The target was an ABM domain-containing protein from Actinomycetes, of which the sequence used here may represent a single domain. Its binding site combined a helical stretch, neighbouring strands and a short loop, with aromatic side chains lying close to acidic ones.

Target sequence: MVMSMHWAEATPEQYDTVRDAVRWEEIPAAGGQMHVAWFDAQGLHVTDVWESQQAFETFFAERLAPAIQKAGITGAPDTSFHPLHRRHIAPDVSGAA

The starting design was a helical minibinder of 88 residues: GEEEEEEEVLREFARGLDELAAEAARRKAPTPPQEREMREMAAFMMRWMRAGVRRARRRPRRGRRRYLRQFAEFLLRIFPLILRLILQ

All structures and binding effects described here were predicted by computation, and none was measured in a laboratory.

In the starting model, the binder's second helix lay against the target's Trp7, Phe60, Ile68 and Gln69 and the loop from Gly75 to Pro77. Its third helix met the target's Phe56, Phe60, Ala61 and Phe81, along with the acidic Glu57, Glu62 and Asp78. Each variant made a single substitution in the best design so far and was compared with that design.

The first variant changed Ile78 to Phe in the binder's third helix, where isoleucine rested against the target's Glu57 and Phe60. The substitution was predicted to be strongly deleterious. No reliable bound arrangement emerged, so the new contacts could not be described. A rigid aromatic ring may have been too bulky for the space that isoleucine occupied.

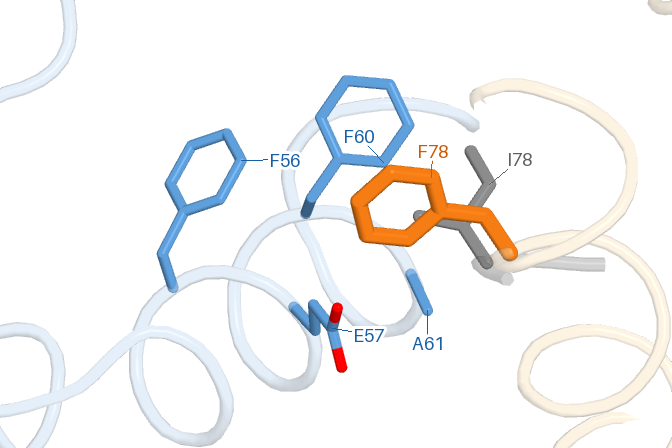
Ile78 to Phe, with the old side chain in gray, the new one in orange, and target residues Phe56, Glu57, Phe60 and Ala61 in blue. Each close-up shows one of several predicted models, with close polar atoms joined by dashes; the text counts only contacts that most of the models share.

In the second helix, Trp48 to Asn replaced a residue that touched the target's Trp7, Phe60, Ile68 and Ala76 and hydrogen-bonded to the backbone of Gly75. This variant was predicted to be deleterious. Asparagine kept only the contact with Ala76, and binder residues Arg55 and Tyr67 each lost a hydrogen bond to the target. The small amide probably could not replace an indole that spanned strand, helix and loop at once.

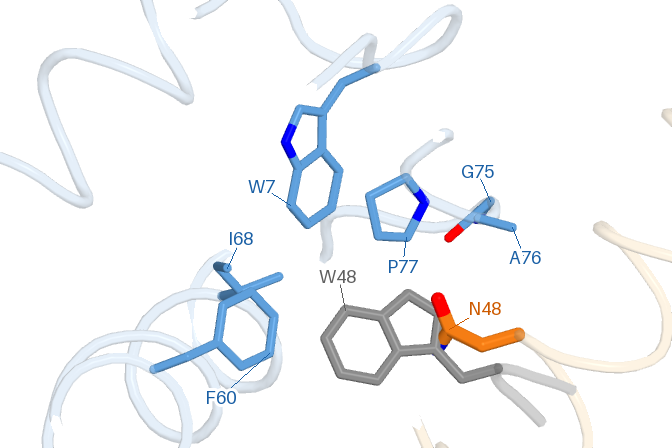
Trp48 to Asn, shown with target residues Trp7, Phe60, Ile68, Gly75, Ala76 and Pro77.

Leu85, near the end of the third helix, lay against the target's Glu62. Changing Leu85 to Arg was predicted to be strongly beneficial, and the substitution was carried forward. Arginine stayed against Glu62 and also reached the target's Pro66. A long, positively charged side chain plausibly suited this acidic neighbour better than leucine, although no salt bridge was seen between them. Elsewhere, binder Arg55 exchanged a hydrogen bond to target His6 for one to the Pro77 backbone, binder Tyr67 lost its bond to that backbone, and binder Ala51 lost contact with target Gly75.

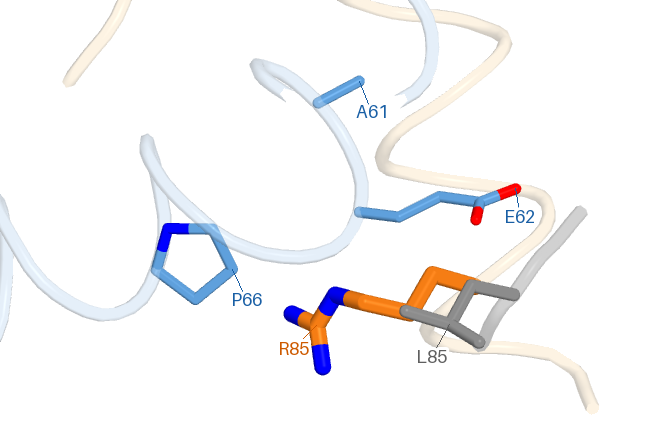
Leu85 to Arg beside the target's Ala61, Glu62 and Pro66.

With Arg85 in place, Gln70 to Arg altered a third-helix position that had no lasting contact with the target. The effect was predicted to be neutral, and glutamine was retained. Arginine found no steady partner either, suggesting that added positive charge was of little use without one.

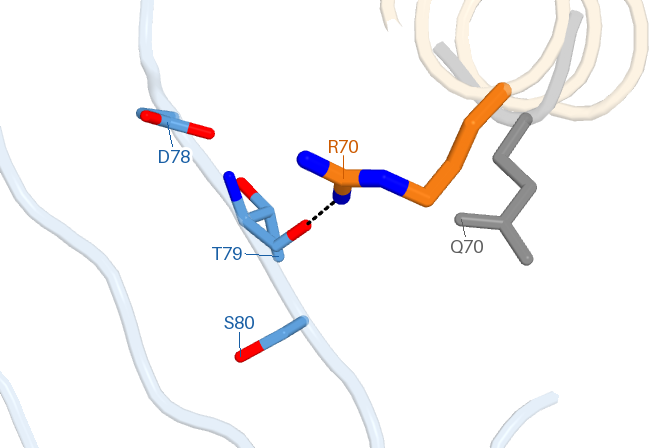
Gln70 to Arg, with the target's Asp78, Thr79 and Ser80.

Ile78 to Tyr placed a phenol ring at the binder position that met the target's Glu57 and Phe60. It was predicted to be strongly deleterious. As with phenylalanine, the binder could not be placed on the target with confidence, which strengthened the inference that there was too little room for an aromatic ring.

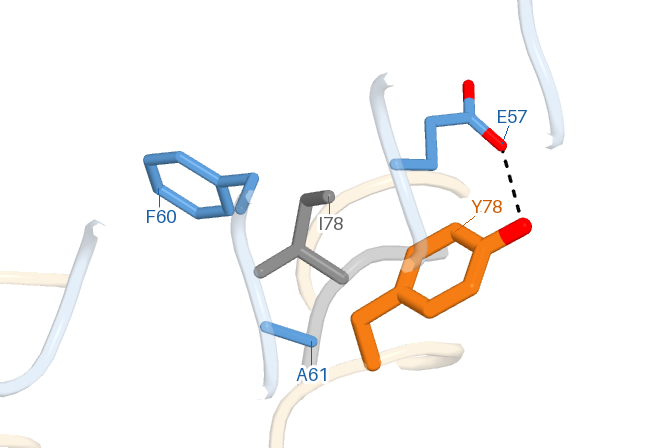
Ile78 to Tyr near target residues Glu57, Phe60 and Ala61.

Phe44 to Met changed a second-helix residue that, in the best design so far, touched the target's Ile68 and Gln69. This substitution was predicted to be beneficial and was kept alongside Arg85. Methionine held the contact with Gln69 and met the target's Ala65 in place of Ile68. Its flexible, nonpolar chain may have followed the surface of the target helix more closely than a flat ring could.

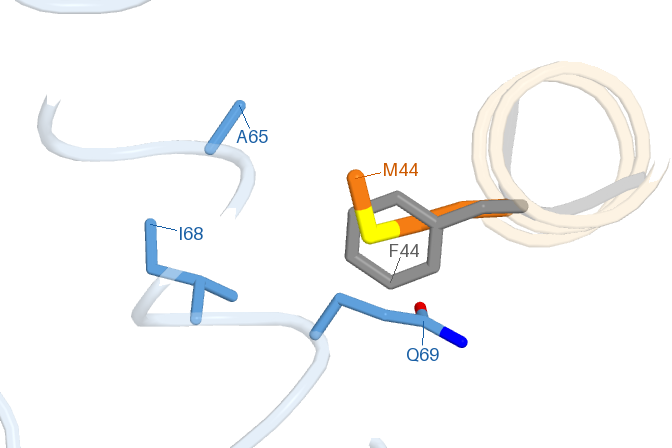
Phe44 to Met alongside the target's Ala65, Ile68 and Gln69.

One helical turn away, binder Met41 also leaned on the target's Gln69. The substitution of Met41 to Tyr was predicted to be neutral and was not adopted. Tyrosine touched Ala65 as well as Gln69, and binder Leu81 gained a contact with target Glu57, but the extra contacts brought no evident advantage.

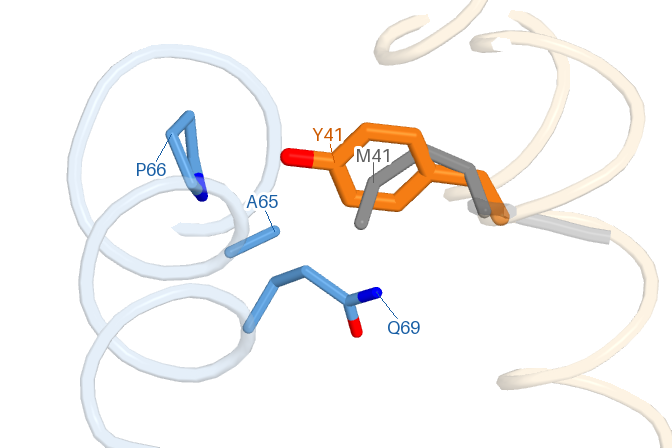
Met41 to Tyr, with target residues Ala65, Pro66 and Gln69.

Ile78 to Asp exchanged the binder's hydrocarbon side chain next to the target's Glu57 and Phe60 for a short acidic one. The variant was predicted to be strongly deleterious. Aspartate still touched both residues, and binder Trp48 gained contact with target Ile68, but the new carboxylate sat close to that of Glu57. Charge repulsion, together with the cost of shielding a charge from water, was the likely cause.

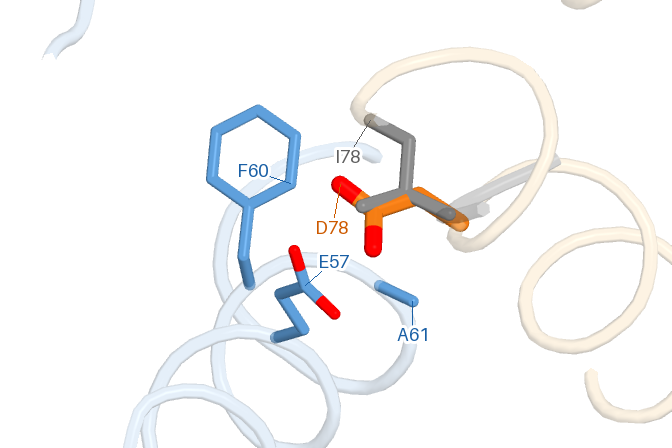
Ile78 to Asp next to the target's Glu57, Phe60 and Ala61.

In the loop between the binder's second and third helices, Arg59 had begun in a salt bridge with the target's Asp78 but by now only grazed it. Arg59 to Tyr was predicted to be neutral, leaving the best design so far unchanged. Tyrosine made no persistent target contact, so the marginal interaction it replaced had probably contributed little.

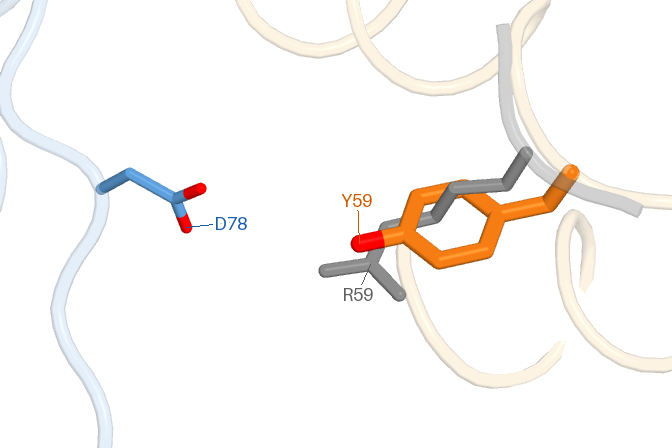
Arg59 to Tyr and the target's Asp78.

Arg55 to Met removed a charge from the second helix, where arginine lay against the target's Asp78, formed a salt bridge with it and hydrogen-bonded to the Pro77 backbone. This too was predicted to be neutral, and arginine stayed. Methionine kept only the packing against Asp78, while binder Phe74 gained contact with target Thr79. Polar bonds at a protein surface compete with water, which may explain why their loss cost so little.

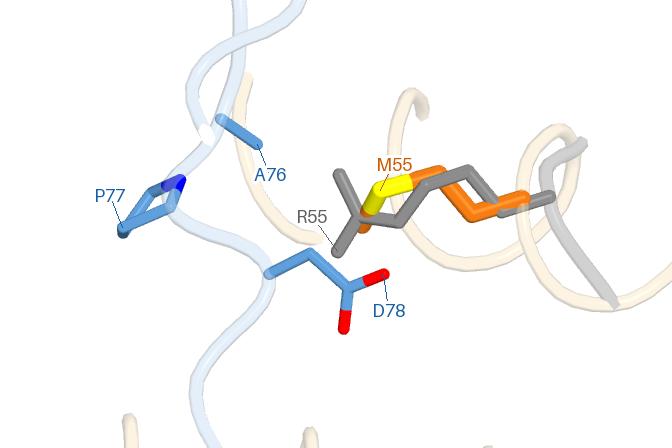
Arg55 to Met beside target residues Ala76, Pro77 and Asp78.

Met44 to Gln put a polar side chain of similar length where the binder met the target's Ala65 and Gln69. The change was predicted to be deleterious. Glutamine lost Ala65 and only brushed Gln69, although binder Ala51 and Leu81 picked up contacts with target Gly75 and Glu57, respectively. Flexibility alone thus seemed insufficient, and methionine's nonpolar character probably mattered as well.

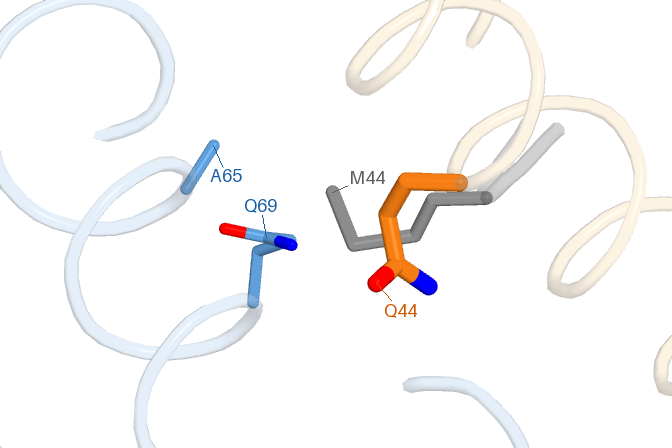
Met44 to Gln, shown with the target's Ala65 and Gln69.

A small hydroxyl-bearing residue faced the target's Glu57 and Phe60 after the binder substitution Ile78 to Ser. It was predicted to be deleterious, though less severely than the aromatic or acidic replacements. Serine touched only Phe60, while binder Trp48 gained target Ile68 and binder Phe74 gained target Thr79. It probably avoided crowding and repulsion but left isoleucine's space partly unfilled.

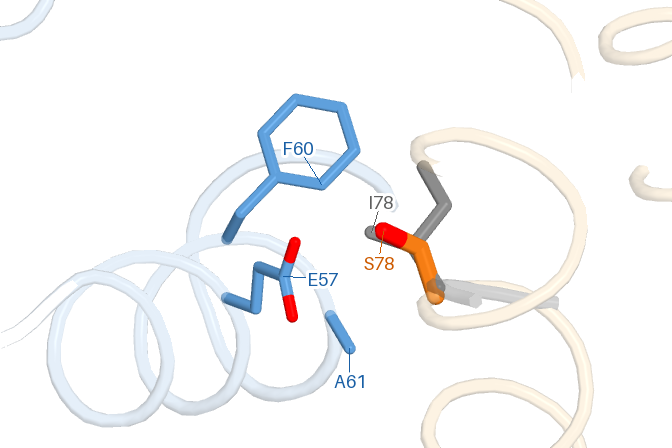
Ile78 to Ser, with target residues Glu57, Phe60 and Ala61.

Phe74 to Ser removed a third-helix ring that now lay against the target's Phe56, Glu57 and Phe81. The substitution was predicted to be deleterious. Serine had no stable contact with the target, and despite some packing gained elsewhere, the hydrogen bonds from binder Arg55 to target Pro77 and from binder Tyr67 to target Asp78 disappeared. The loss of packing between aromatic rings was the most likely explanation.

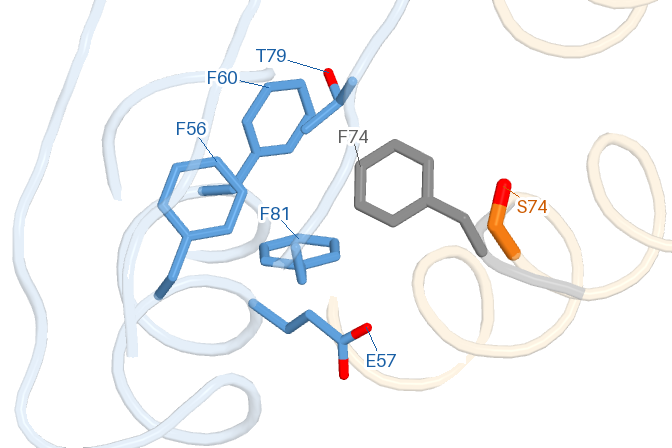
Phe74 to Ser among the target's Phe56, Glu57, Phe60, Thr79 and Phe81.

In the binder's first helix, Leu20 to Ala shortened a side chain that did not engage the target. The variant was predicted to be neutral and was set aside. Alanine was equally remote from the interface, and the modelled complex apparently tolerated the smaller residue.

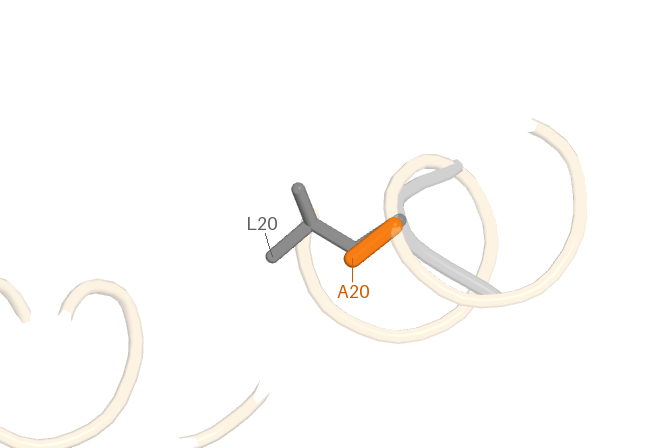
Leu20 to Ala, with no target residue near enough to be drawn.

Phe74 to Tyr added a hydroxyl to the binder ring that contacted the target's Phe56, Glu57 and Phe81. The addition was predicted to be deleterious. Tyrosine kept Glu57 and Phe81 but lost Phe56. Binder Arg55 also lost its hydrogen bond to target Pro77, while binder Ala51 and Leu81 gained contacts. The polar hydroxyl may have been hard to accommodate among the target's phenylalanines, displacing the ring.

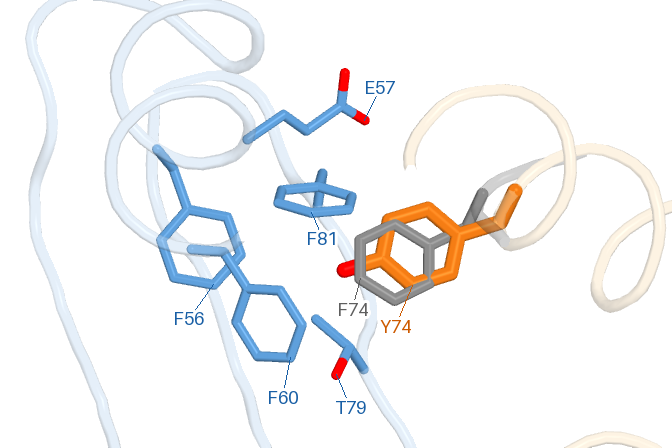
Phe74 to Tyr, with target residues Phe56, Glu57, Phe60, Thr79 and Phe81.

Glu40, in the binder's second helix, made only glancing contact with the target's Gln69. Changing Glu40 to His was predicted to be neutral, so glutamate remained. Histidine touched Gln69 just as lightly, as might be expected of a position at the edge of the interface.

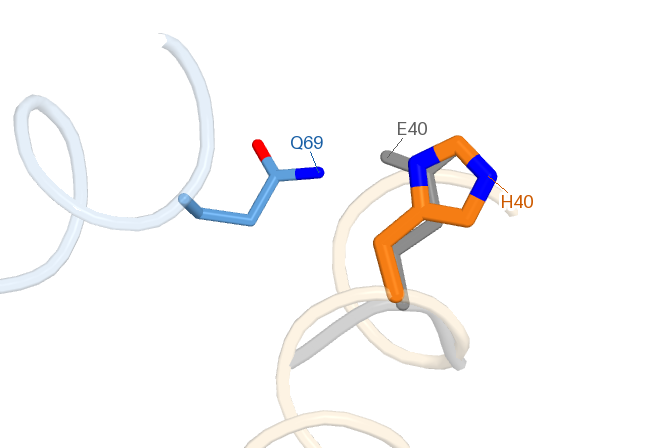
Glu40 to His near the target's Gln69.

Phe74 to Met substituted a flexible nonpolar chain for the binder ring beside the target's Phe56, Glu57 and Phe81. This variant was predicted to be deleterious. Methionine touched the target's Thr79 and Phe81 but neither Phe56 nor Glu57, while binder Ile78 gained target Ala61. The exchange that had helped at position 44 did not transfer, probably because this patch favored the breadth of a ring.

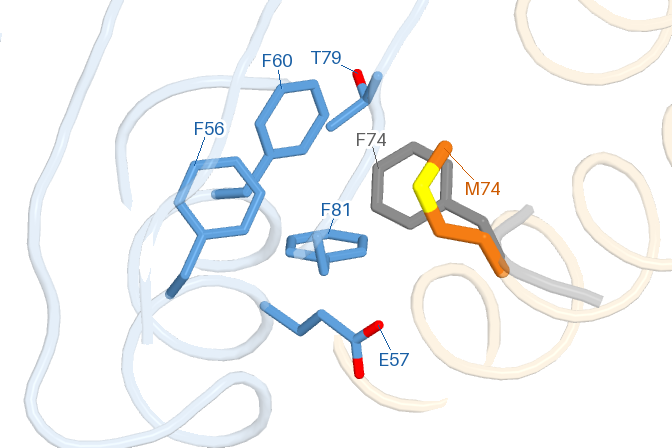
Phe74 to Met beside the target's Phe56, Glu57, Phe60, Thr79 and Phe81.

Phe74 to Ile offered the same target residues, Phe56, Glu57 and Phe81, a branched aliphatic side chain. It was likewise predicted to be deleterious. Isoleucine reached only Phe81, and a new contact between binder Leu81 and target Glu57 did not compensate. Every replacement tried at position 74 had lost Phe56, suggesting that shape and reach mattered in addition to hydrophobicity.

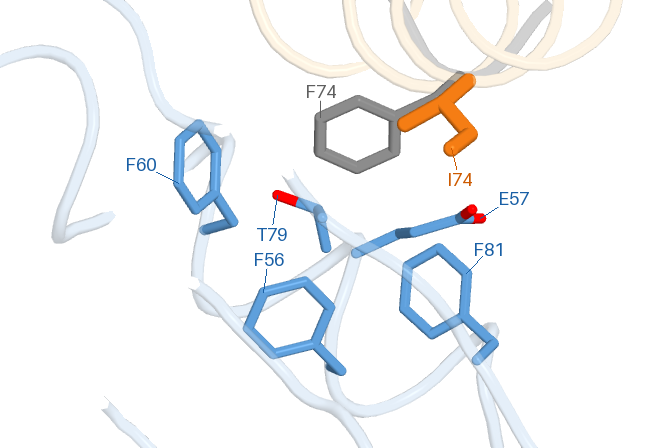
Phe74 to Ile, shown with target residues Phe56, Glu57, Phe60, Thr79 and Phe81.

Leu81 to Trp enlarged a third-helix residue that sat against the target's Ala61. The substitution was predicted to be strongly deleterious. Tryptophan made no consistent target contact, while binder Glu40, Met41 and Met44 gained contacts with target Gln69, Pro66 and Ile68, respectively. The indole probably did not fit where the helices approached each other, and so shifted the binder on the target.

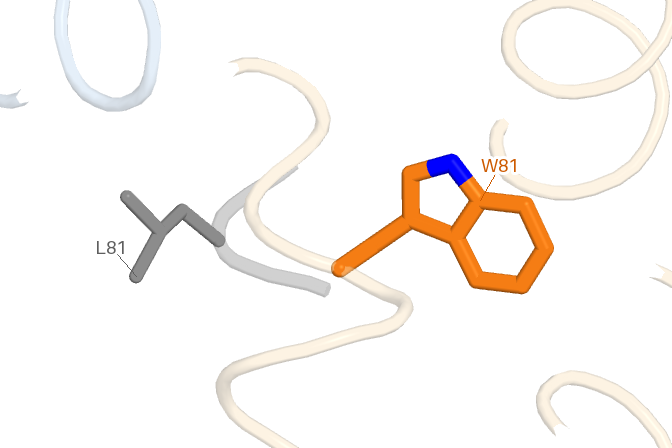
Leu81 to Trp, with the old binder superimposed on the new pose and no target residue near enough to be drawn.

The best design overall carried two substitutions, Leu85 to Arg and Phe44 to Met. Together they were predicted to be strongly beneficial relative to the starting design, and the interface was modelled with confidence.

Final sequence: GEEEEEEEVLREFARGLDELAAEAARRKAPTPPQEREMREMAAMMMRWMRAGVRRARRRPRRGRRRYLRQFAEFLLRIFPLILRRILQ

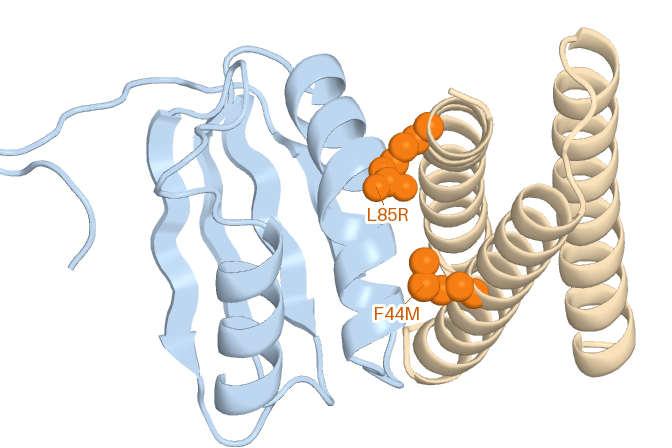
The whole final complex, with the target in pale blue, the binder in pale orange, and the side chains changed by Phe44 to Met and Leu85 to Arg as orange spheres.

The predictions favored a binder with a closely fitted nonpolar centre. Tryptophan at binder position 48 bridged the target's Trp7, Phe60 and loop, and an unmodified phenyl ring at 74 reached the target's Phe56 and Phe81. Medium-sized aliphatic side chains suited the positions facing the target helix, with isoleucine at 78 against Glu57 and Phe60, and leucine at 81 against Ala61. Around this centre, the predictions favored flexible, nonpolar methionine at 44, against the target's Ala65 and Gln69, and long, positively charged arginine at 85, beside Glu62. Binder Arg77 and Arg84 formed modelled salt bridges with target Glu57 and Glu62, respectively, although their contributions were not tested.

The changes to avoid, according to the same predictions, were aromatic bulk at 78 or 81 and a negative charge at 78 above all, followed by a small polar residue at 48, 74 or 78, a polar amide at 44, and even conservative replacements of Phe74. Binder positions 20, 40, 41, 55, 59 and 70 each tolerated the one substitution tried there, without a predicted gain.